# A minibinder for a Shewanella DUF1488 protein

The target is the DUF1488 domain-containing protein from Shewanella sp. SNU WT4.

Target sequence: MAQANARYRACINSAKAAIGASMNQAIIFTDLQQWQAQLQVMVLPVQINGTTLDCHIGLGYLLAGQAMTQDVELINAAFDAKRFDIEDELEQIIEALGGEIDAPICLE

Starting binder: SLEEDLRELFSMLLSKKQVDIVLSVFNKHLGKYDPNKPLPREVAKDVYVIMRKEIKKNGVTQQVLAPQFMLLVKIYMDLREAAQ

Folding the sequences together gives this model.
Amino acid sequence: MAQANARYRACINSAKAAIGASMNQAIIFTDLQQWQAQLQVMVLPVQINGTTLDCHIGLGYLLAGQAMTQDVELINAAFDAKRFDIEDELEQIIEALGGEIDAPICLE
Amino acid sequence: SLEEDLRELFSMLLSKKQVDIVLSVFNKHLGKYDPNKPLPREVAKDVYVIMRKEIKKNGVTQQVLAPQFMLLVKIYMDLREAAQ
């Protein structure tokens, strides 16, 4: 055992409980995003309660603060740089909608 | 030890290869931050990007998801705090 004190052990037990609870997550973000030039969005498939929903991430969102481009390599790089924020914002929107989603969720 | 406890905990969510990569990234990029203070969001965001790149570079097909990542960061910092 690395630490014998009660506070440290309580921290380990709390971590185990949190990990166990997280394994019941309803939202799974995929790595299957595709740039859709005709729509000017990155389409990110997200699994919600076993059902796949496409999320649309607008080019304006992706390139905010950068020069406008249509270069797929640069657009993909912008998506990867903002992935953490994209997932966080989408999770908040999905949670707020309460599971009844009948249209693509958009970030602009 | 702290290292052994973290490996055991992370292994509950991640494969052995993922644990090795994630802990290496956390030690390198989060180890310098005071565990008694809130981790800046921009730091977590930067480390998430680094972690995804390292997982892909090492040929690991299964990425770590953002909610899982945030939980692992919390565990890492909380155990470091408790071990002081």

All structures and outcomes here are computed, with each mutant judged by a score of its modelled interface and not by experiment.

## The turn into helix 4

The first mutant, L65D + P67N, is predicted to bind better than the starting binder. P67, at the beginning of the binder's helix 4, only grazes the target, whereas N67 hydrogen-bonds to target E91. In the preceding loop, D65 lies against target F29 as the leucine did, but brings a negative charge near target E87. The new hydrogen bond is the more obvious benefit, though the two effects cannot be separated. This mutant becomes the parent sequence.

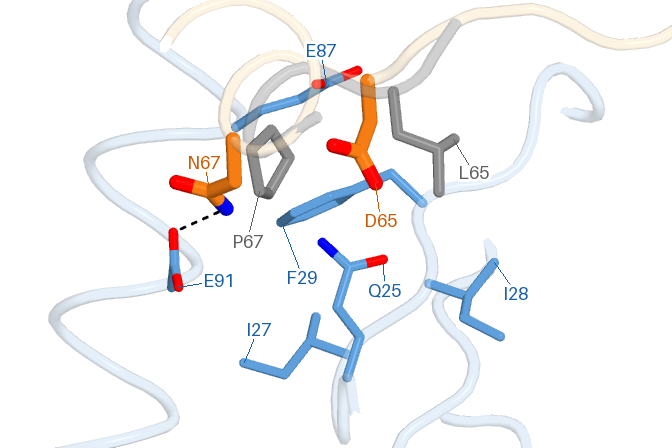
L65D + P67N near target Q25, F29, E87 and E91, with old side chains in gray, new ones in orange and target residues in blue. Throughout, dashed lines are the polar contacts of just the one model drawn; the text counts only contacts that most of the models share.

With N67R, predicted affinity is higher again. In place of the asparagine's hydrogen bond, the arginine lies along target E91 and forms salt bridges with both E91 and E95, while binder D65 picks up a hydrogen bond to target Q25. A long, positive side chain seems well suited to glutamates on successive turns of a helix. R67 is carried forward.

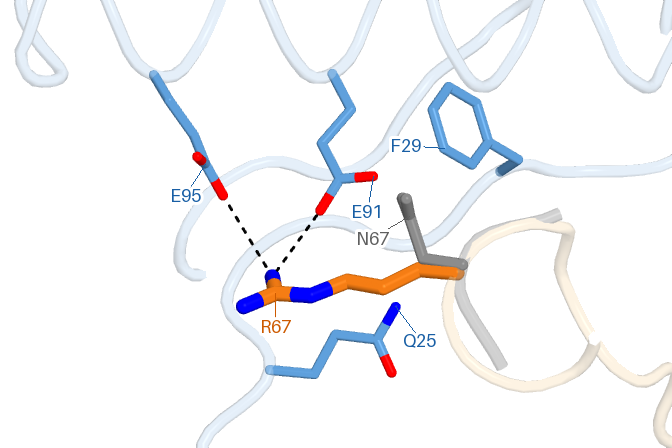
N67R with target Q25, F29, E91 and E95.

R67N + A83I is inferior by the score and is set aside. N67 still touches target E91, but the salt bridges disappear, as does the bond from binder D65 to target Q25. At the far end of helix 4, I83 rests on target Y8 just as the alanine did. Since the previous mutant tested position 67 alone, losing the arginine is the likely cause.

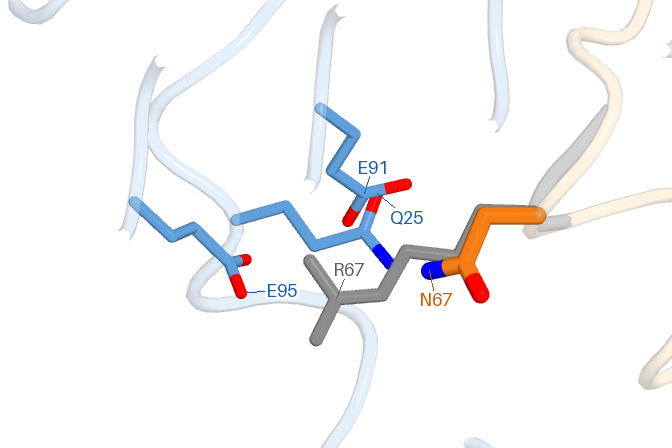
R67N with target Q25, E91 and E95.

## Helices 1 and 3

M12Y + R41M is predicted to bind far worse, and the parent sequence stands. In the parent, M12 on helix 1 lies across target K16 and I19, and R41 on helix 3 covers target F84 while pairing with D85 and D88. Methionine cannot supply that charge, and tyrosine is bulkier than the residue it replaces. The mutant cannot be placed reliably on the target, however, so there are no new contacts to tell us which matters.

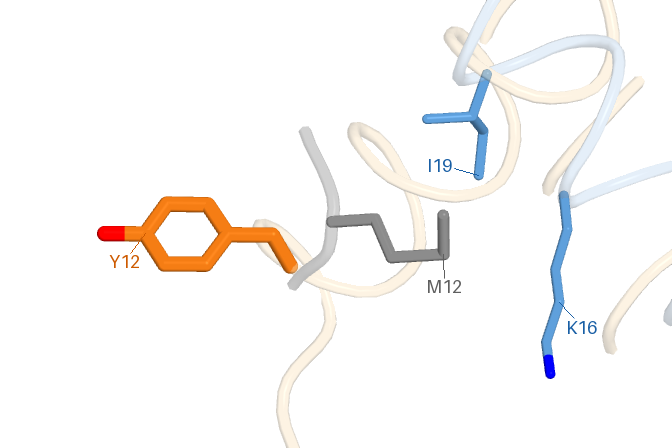
M12Y laid onto the parent's pose, with target K16 and I19.

For Y48N + V49I, both on helix 3, predicted affinity is lower. Binder Y48 lies against target R83 and F84 and hydrogen-bonds to E87; the shorter asparagine retains only the F84 contact. I49, like the valine, hardly reaches target D80 and A81. Binder D65 also trades its bond to target Q25 for contact with F29. Reduced packing at position 48 is a plausible explanation, and neither substitution is kept.

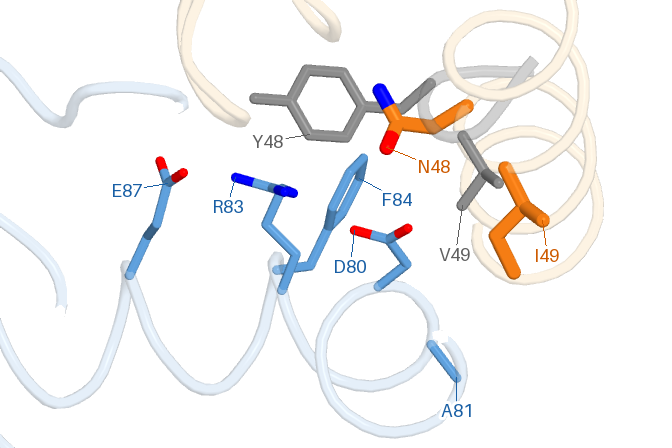
Y48N + V49I with target D80, A81, R83, F84 and E87.

## Along helix 4

A83Y is predicted to be harmless but brings no gain, so the parent keeps its alanine. Both side chains touch target Y8, and the ring finds no additional partner. This end of the helix apparently has room to spare.

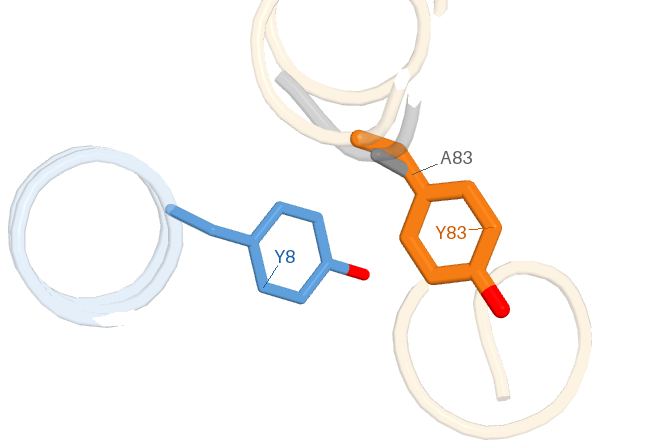
A83Y beside target Y8.

The A66R mutant is superior by the score. Binder A66 already sits against target F84 and E87, with a backbone hydrogen bond to E87. Arginine preserves all of this and reaches on to form salt bridges with target D88 and E91, and binder Q63 comes into contact with target D31. The gain probably comes from adding complementary charge without disturbing the existing fit. R66 joins R67 in the parent sequence.

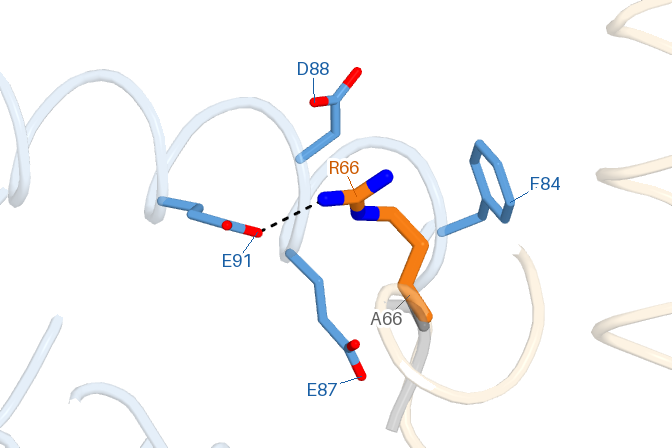
A66R with target F84, E87, D88 and E91.

M70F + L79W is predicted to bind much worse and is dropped. F70 meets target F84, as the methionine did. L79 rests on target Y8 and C11, whereas W79 hydrogen-bonds to Y8 and loses C11. Contacts shift elsewhere too: binder D5 leaves target I12, and binder L13 meets target I19. Two larger rings may force the binder to sit differently, but either could be responsible.

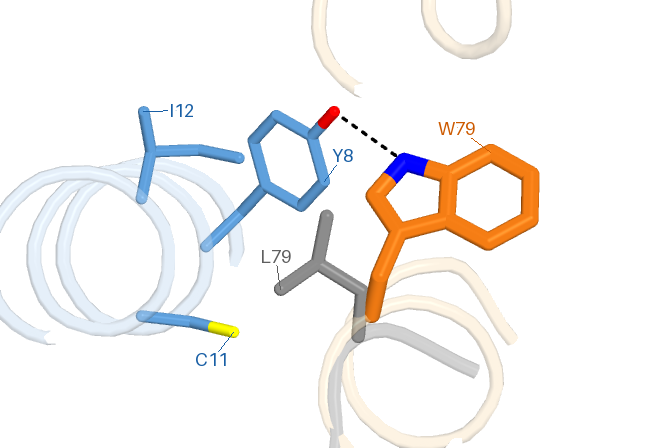
L79W with target Y8, C11 and I12.

With M70W alone, predicted affinity is far lower, and M70 stays. Tryptophan still touches target F84, binder L13 again meets target I19, and binder D65 is no longer close to target E87. None of this accounts for so large a loss. My inference is that the space beside F84 accommodates a flexible methionine better than a rigid ring, which would also fit the M70F result.

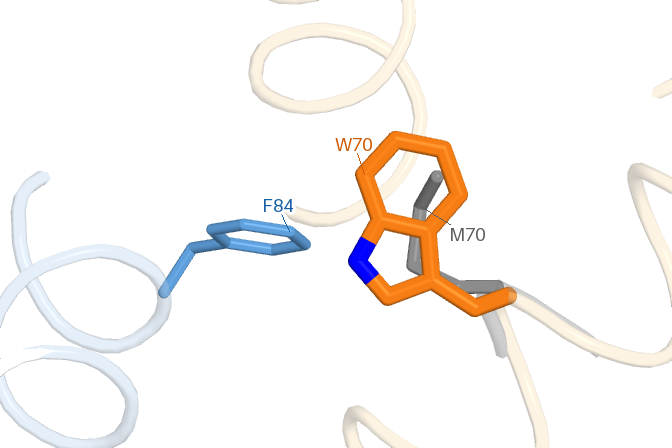
M70W beside target F84.

## Around target Y8 and F84

S1L + Y48M is predicted to be helpful. The binder's first residue only brushes target Y8, whether it is serine or leucine. M48 keeps the tyrosine's packing against target R83 and F84 but gives up the hydrogen bond to E87, and binder A44 now touches F84 too. Binder V49 and D65 lose their contacts with target A81 and Q25, respectively. Methionine may let helix 3 settle more closely around F84, although the pair does not prove it. Both substitutions enter the parent sequence.

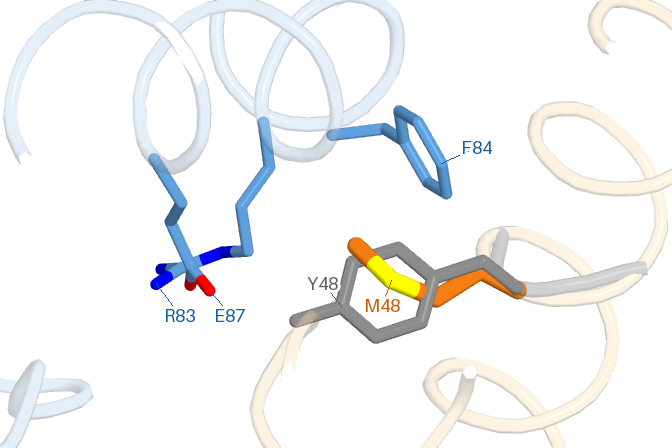
Y48M with target R83, F84 and E87.

D5H + R41A is predicted to bind worse and is not retained. On helix 1, H5 reproduces the aspartate's hydrogen bond to target Y8 and its packing on Y8 and I12. A41, in contrast, has no lasting contact with the target: the salt bridges to D85 and D88 are gone, and neither it nor binder A44 touches F84. The contacts point to the missing arginine as the likelier cause.

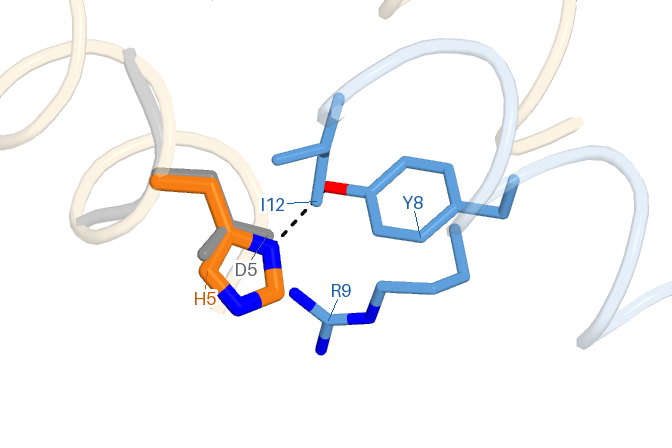
D5H with target Y8, R9 and I12.

The R41E + F69N mutant is markedly inferior by the score, leaving the parent unchanged. Both original residues bear on target F84, and neither replacement holds a contact with the target. Glutamate would be repelled by target D85 and D88, while asparagine removes a hydrophobic ring from helix 4. Binder A44, K45 and M48 also lose some packing, and new contacts made by binder L13 and R52 evidently do not compensate. Both substitutions could contribute.

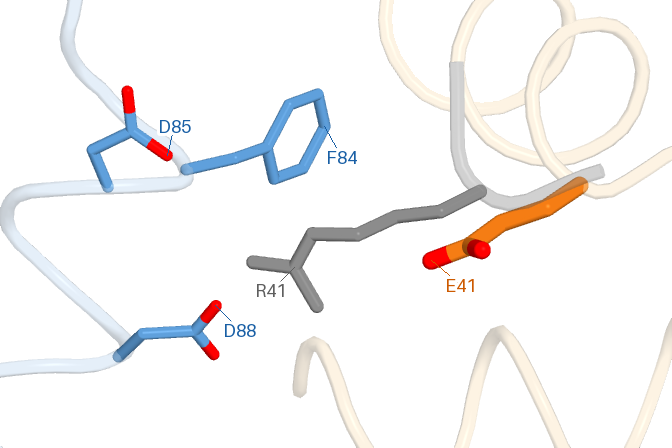
R41E with target F84, D85 and D88.

V49M leaves predicted affinity essentially unchanged and is not adopted. The valine scarcely reaches target D80 and A81, and the longer methionine does pack against A81. A small added contact at this edge of the interface seems to be worth little.

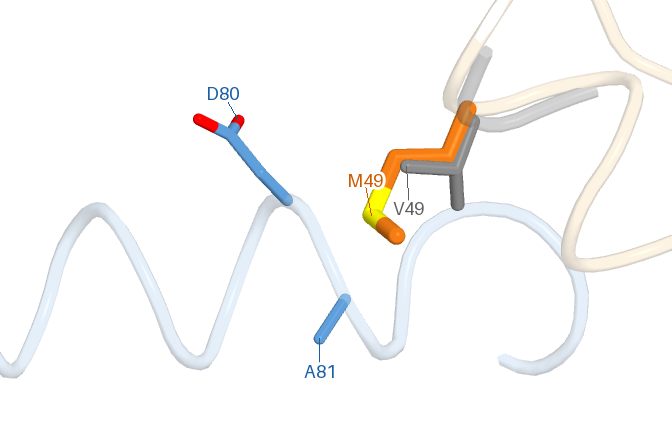
V49M with target D80 and A81.

## Binder positions 65 and 66

D65S + R66A is predicted to be very harmful and is discarded. Serine removes the negative charge near target E87, which ought to help if anything. Alanine keeps the F84 and E87 contacts, including the backbone hydrogen bond, but forfeits the salt bridges to target D88 and E91. Binder A44 also leaves target F84. Given the earlier gain from A66R, the arginine probably explains much of the loss, though a role for D65 is not excluded.

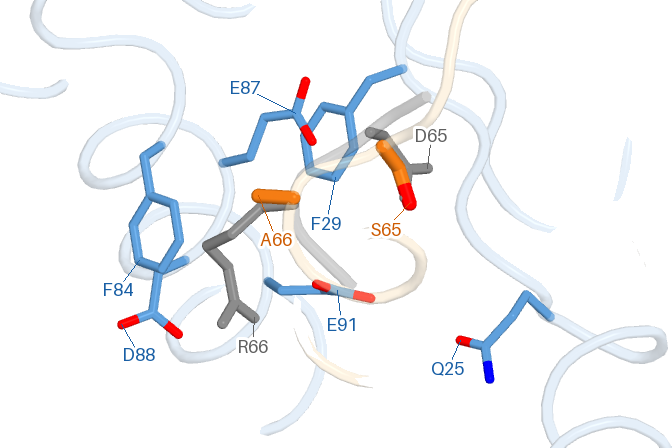
D65S + R66A with target Q25, F29, F84, E87, D88 and E91.

For R66G, predicted affinity is also far lower, so R66 remains. Glycine keeps only the backbone hydrogen bond to target E87, losing the salt bridges and side-chain packing, and it may loosen the start of the helix. Binder R67 gains packing on target F29 and E91 without rescuing the mutant. This single substitution shows that the prediction depends heavily on the side chain at 66.

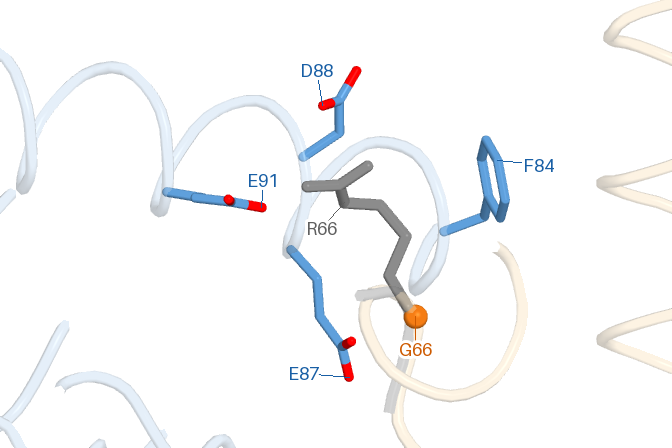
R66G with target F84, E87, D88 and E91.

## Helix 3 and the flank of helix 1

K45S is neutral by the score, and the parent keeps its lysine. K45, on helix 3, touches target F84 and forms a salt bridge with D85; serine retains only the F84 contact. This salt bridge thus appears dispensable, perhaps because binder R41 already pairs with D85.

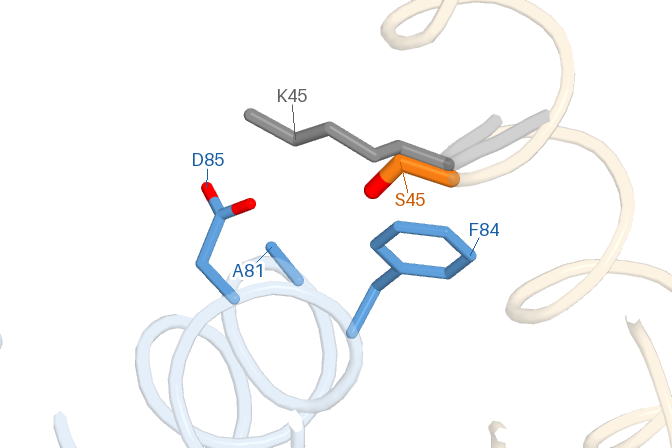
K45S with target A81, F84 and D85.

L2Y + M12D is predicted to bind about as well as the parent and is not carried forward. Y2 packs against target Y8, which the leucine only skims. D12 gives up the methionine's packing on target K16 and I19, while binder L13 meets target I19 and M23, and binder L79 meets target I12. Gains and losses may cancel. Either way, M12 is replaceable in this setting, which casts more suspicion on R41M in the earlier M12Y + R41M mutant without clearing the tyrosine.

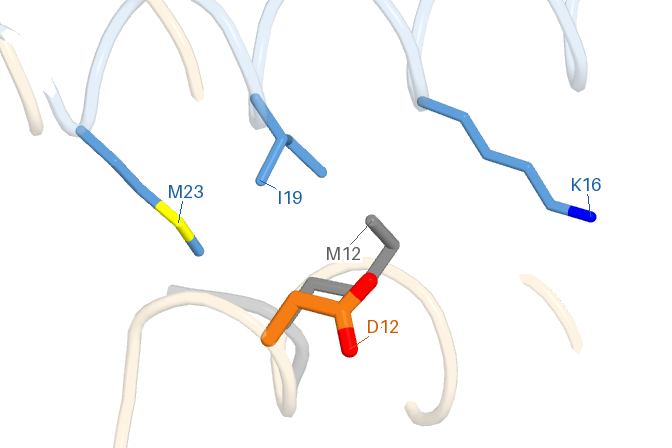
M12D with target K16, I19 and M23.

With R52F, the binder is predicted to bind far worse, and the substitution is rejected. R52, on helix 3, lies against target R83 despite their like charges and forms a salt bridge with target D31. Phenylalanine removes that repulsion and packs on R83 and F84, but loses the bridge. Further along the helix, binder R41 loses target F84 and D85, and binder A44 loses F84. The link to D31 may hold the whole helix in position, or the new ring may displace it.

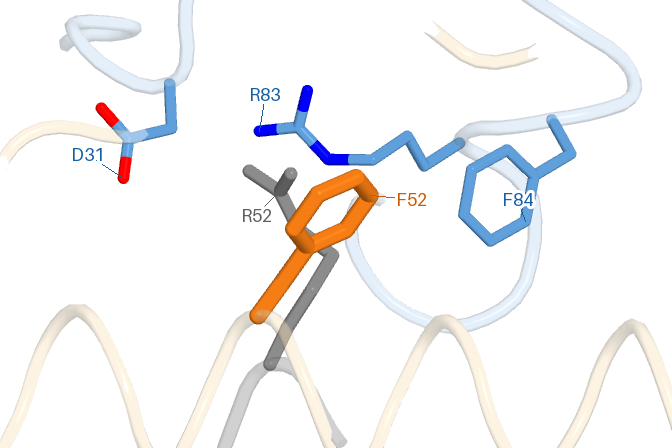
R52F with target D31, R83 and F84.

M48Y is inferior by the score, so methionine stays. Tyrosine packs on the same target residues, R83 and F84, and restores the hydrogen bond to E87, yet binder A44 loses F84. This isolates position 48 and supports Y48M as a source of the earlier gain. Taken with the asparagine mutant, it suggests a preference for a side chain long enough to reach R83 but slim enough to let the helix approach closely.

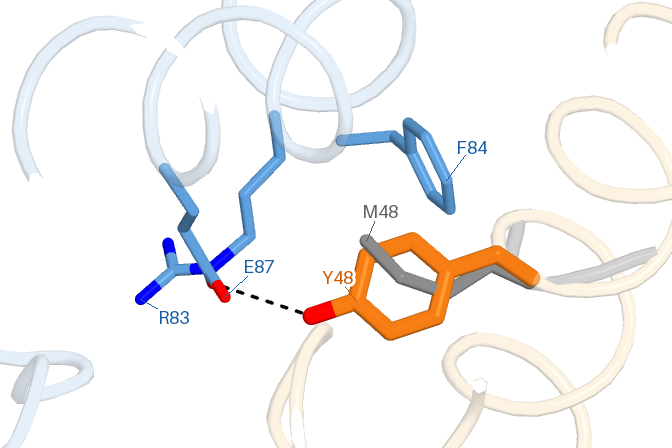
M48Y with target R83, F84 and E87.

## What the target wants

The best design carries S1L + Y48M + L65D + A66R + P67R. It is predicted to bind far better than the starting binder, and its interface is modelled with confidence.

Final binder: LLEEDLRELFSMLLSKKQVDIVLSVFNKHLGKYDPNKPLPREVAKDVMVIMRKEIKKNGVTQQVDRRQFMLLVKIYMDLREAAQ

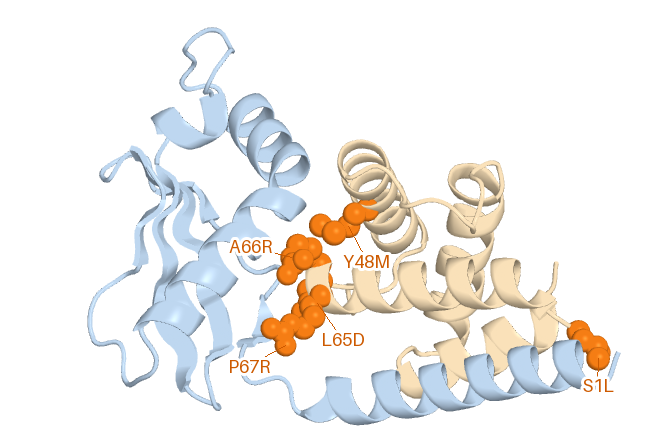
The final complex, with the target in pale blue, the binder in pale orange and side chains that differ from the start as orange spheres.

The predictions favor positive charge facing the target's acidic helix. Binder R66 pairs with target D88 and E91, and R67 with E91 and E95; both are supported by single substitutions. R41 pairs with target D85 and D88, and every mutant lacking it fares worse, although each carries a second substitution. R52 adds a link to target D31. Neutralizing or reversing these charges is best avoided, whereas K45 can be spared.

Around target F84, the predictions favor close hydrophobic packing from binder A44, M48, F69 and M70. Methionine is preferred at 48 and 70, and new aromatic rings at 48, 52 or 70 are disfavored, even where they add a contact or hydrogen bond.

On the target's first helix, binder L9, L71, I75, L79 and A82 cover the surface from Y8 to I19. These contacts persist from the start and are mostly untested, so keeping them nonpolar and similar in size is the cautious choice. Binder positions 2, 12, 49 and 83 tolerate some change without predicted gain, and the separate value of L1 and D65 remains unresolved.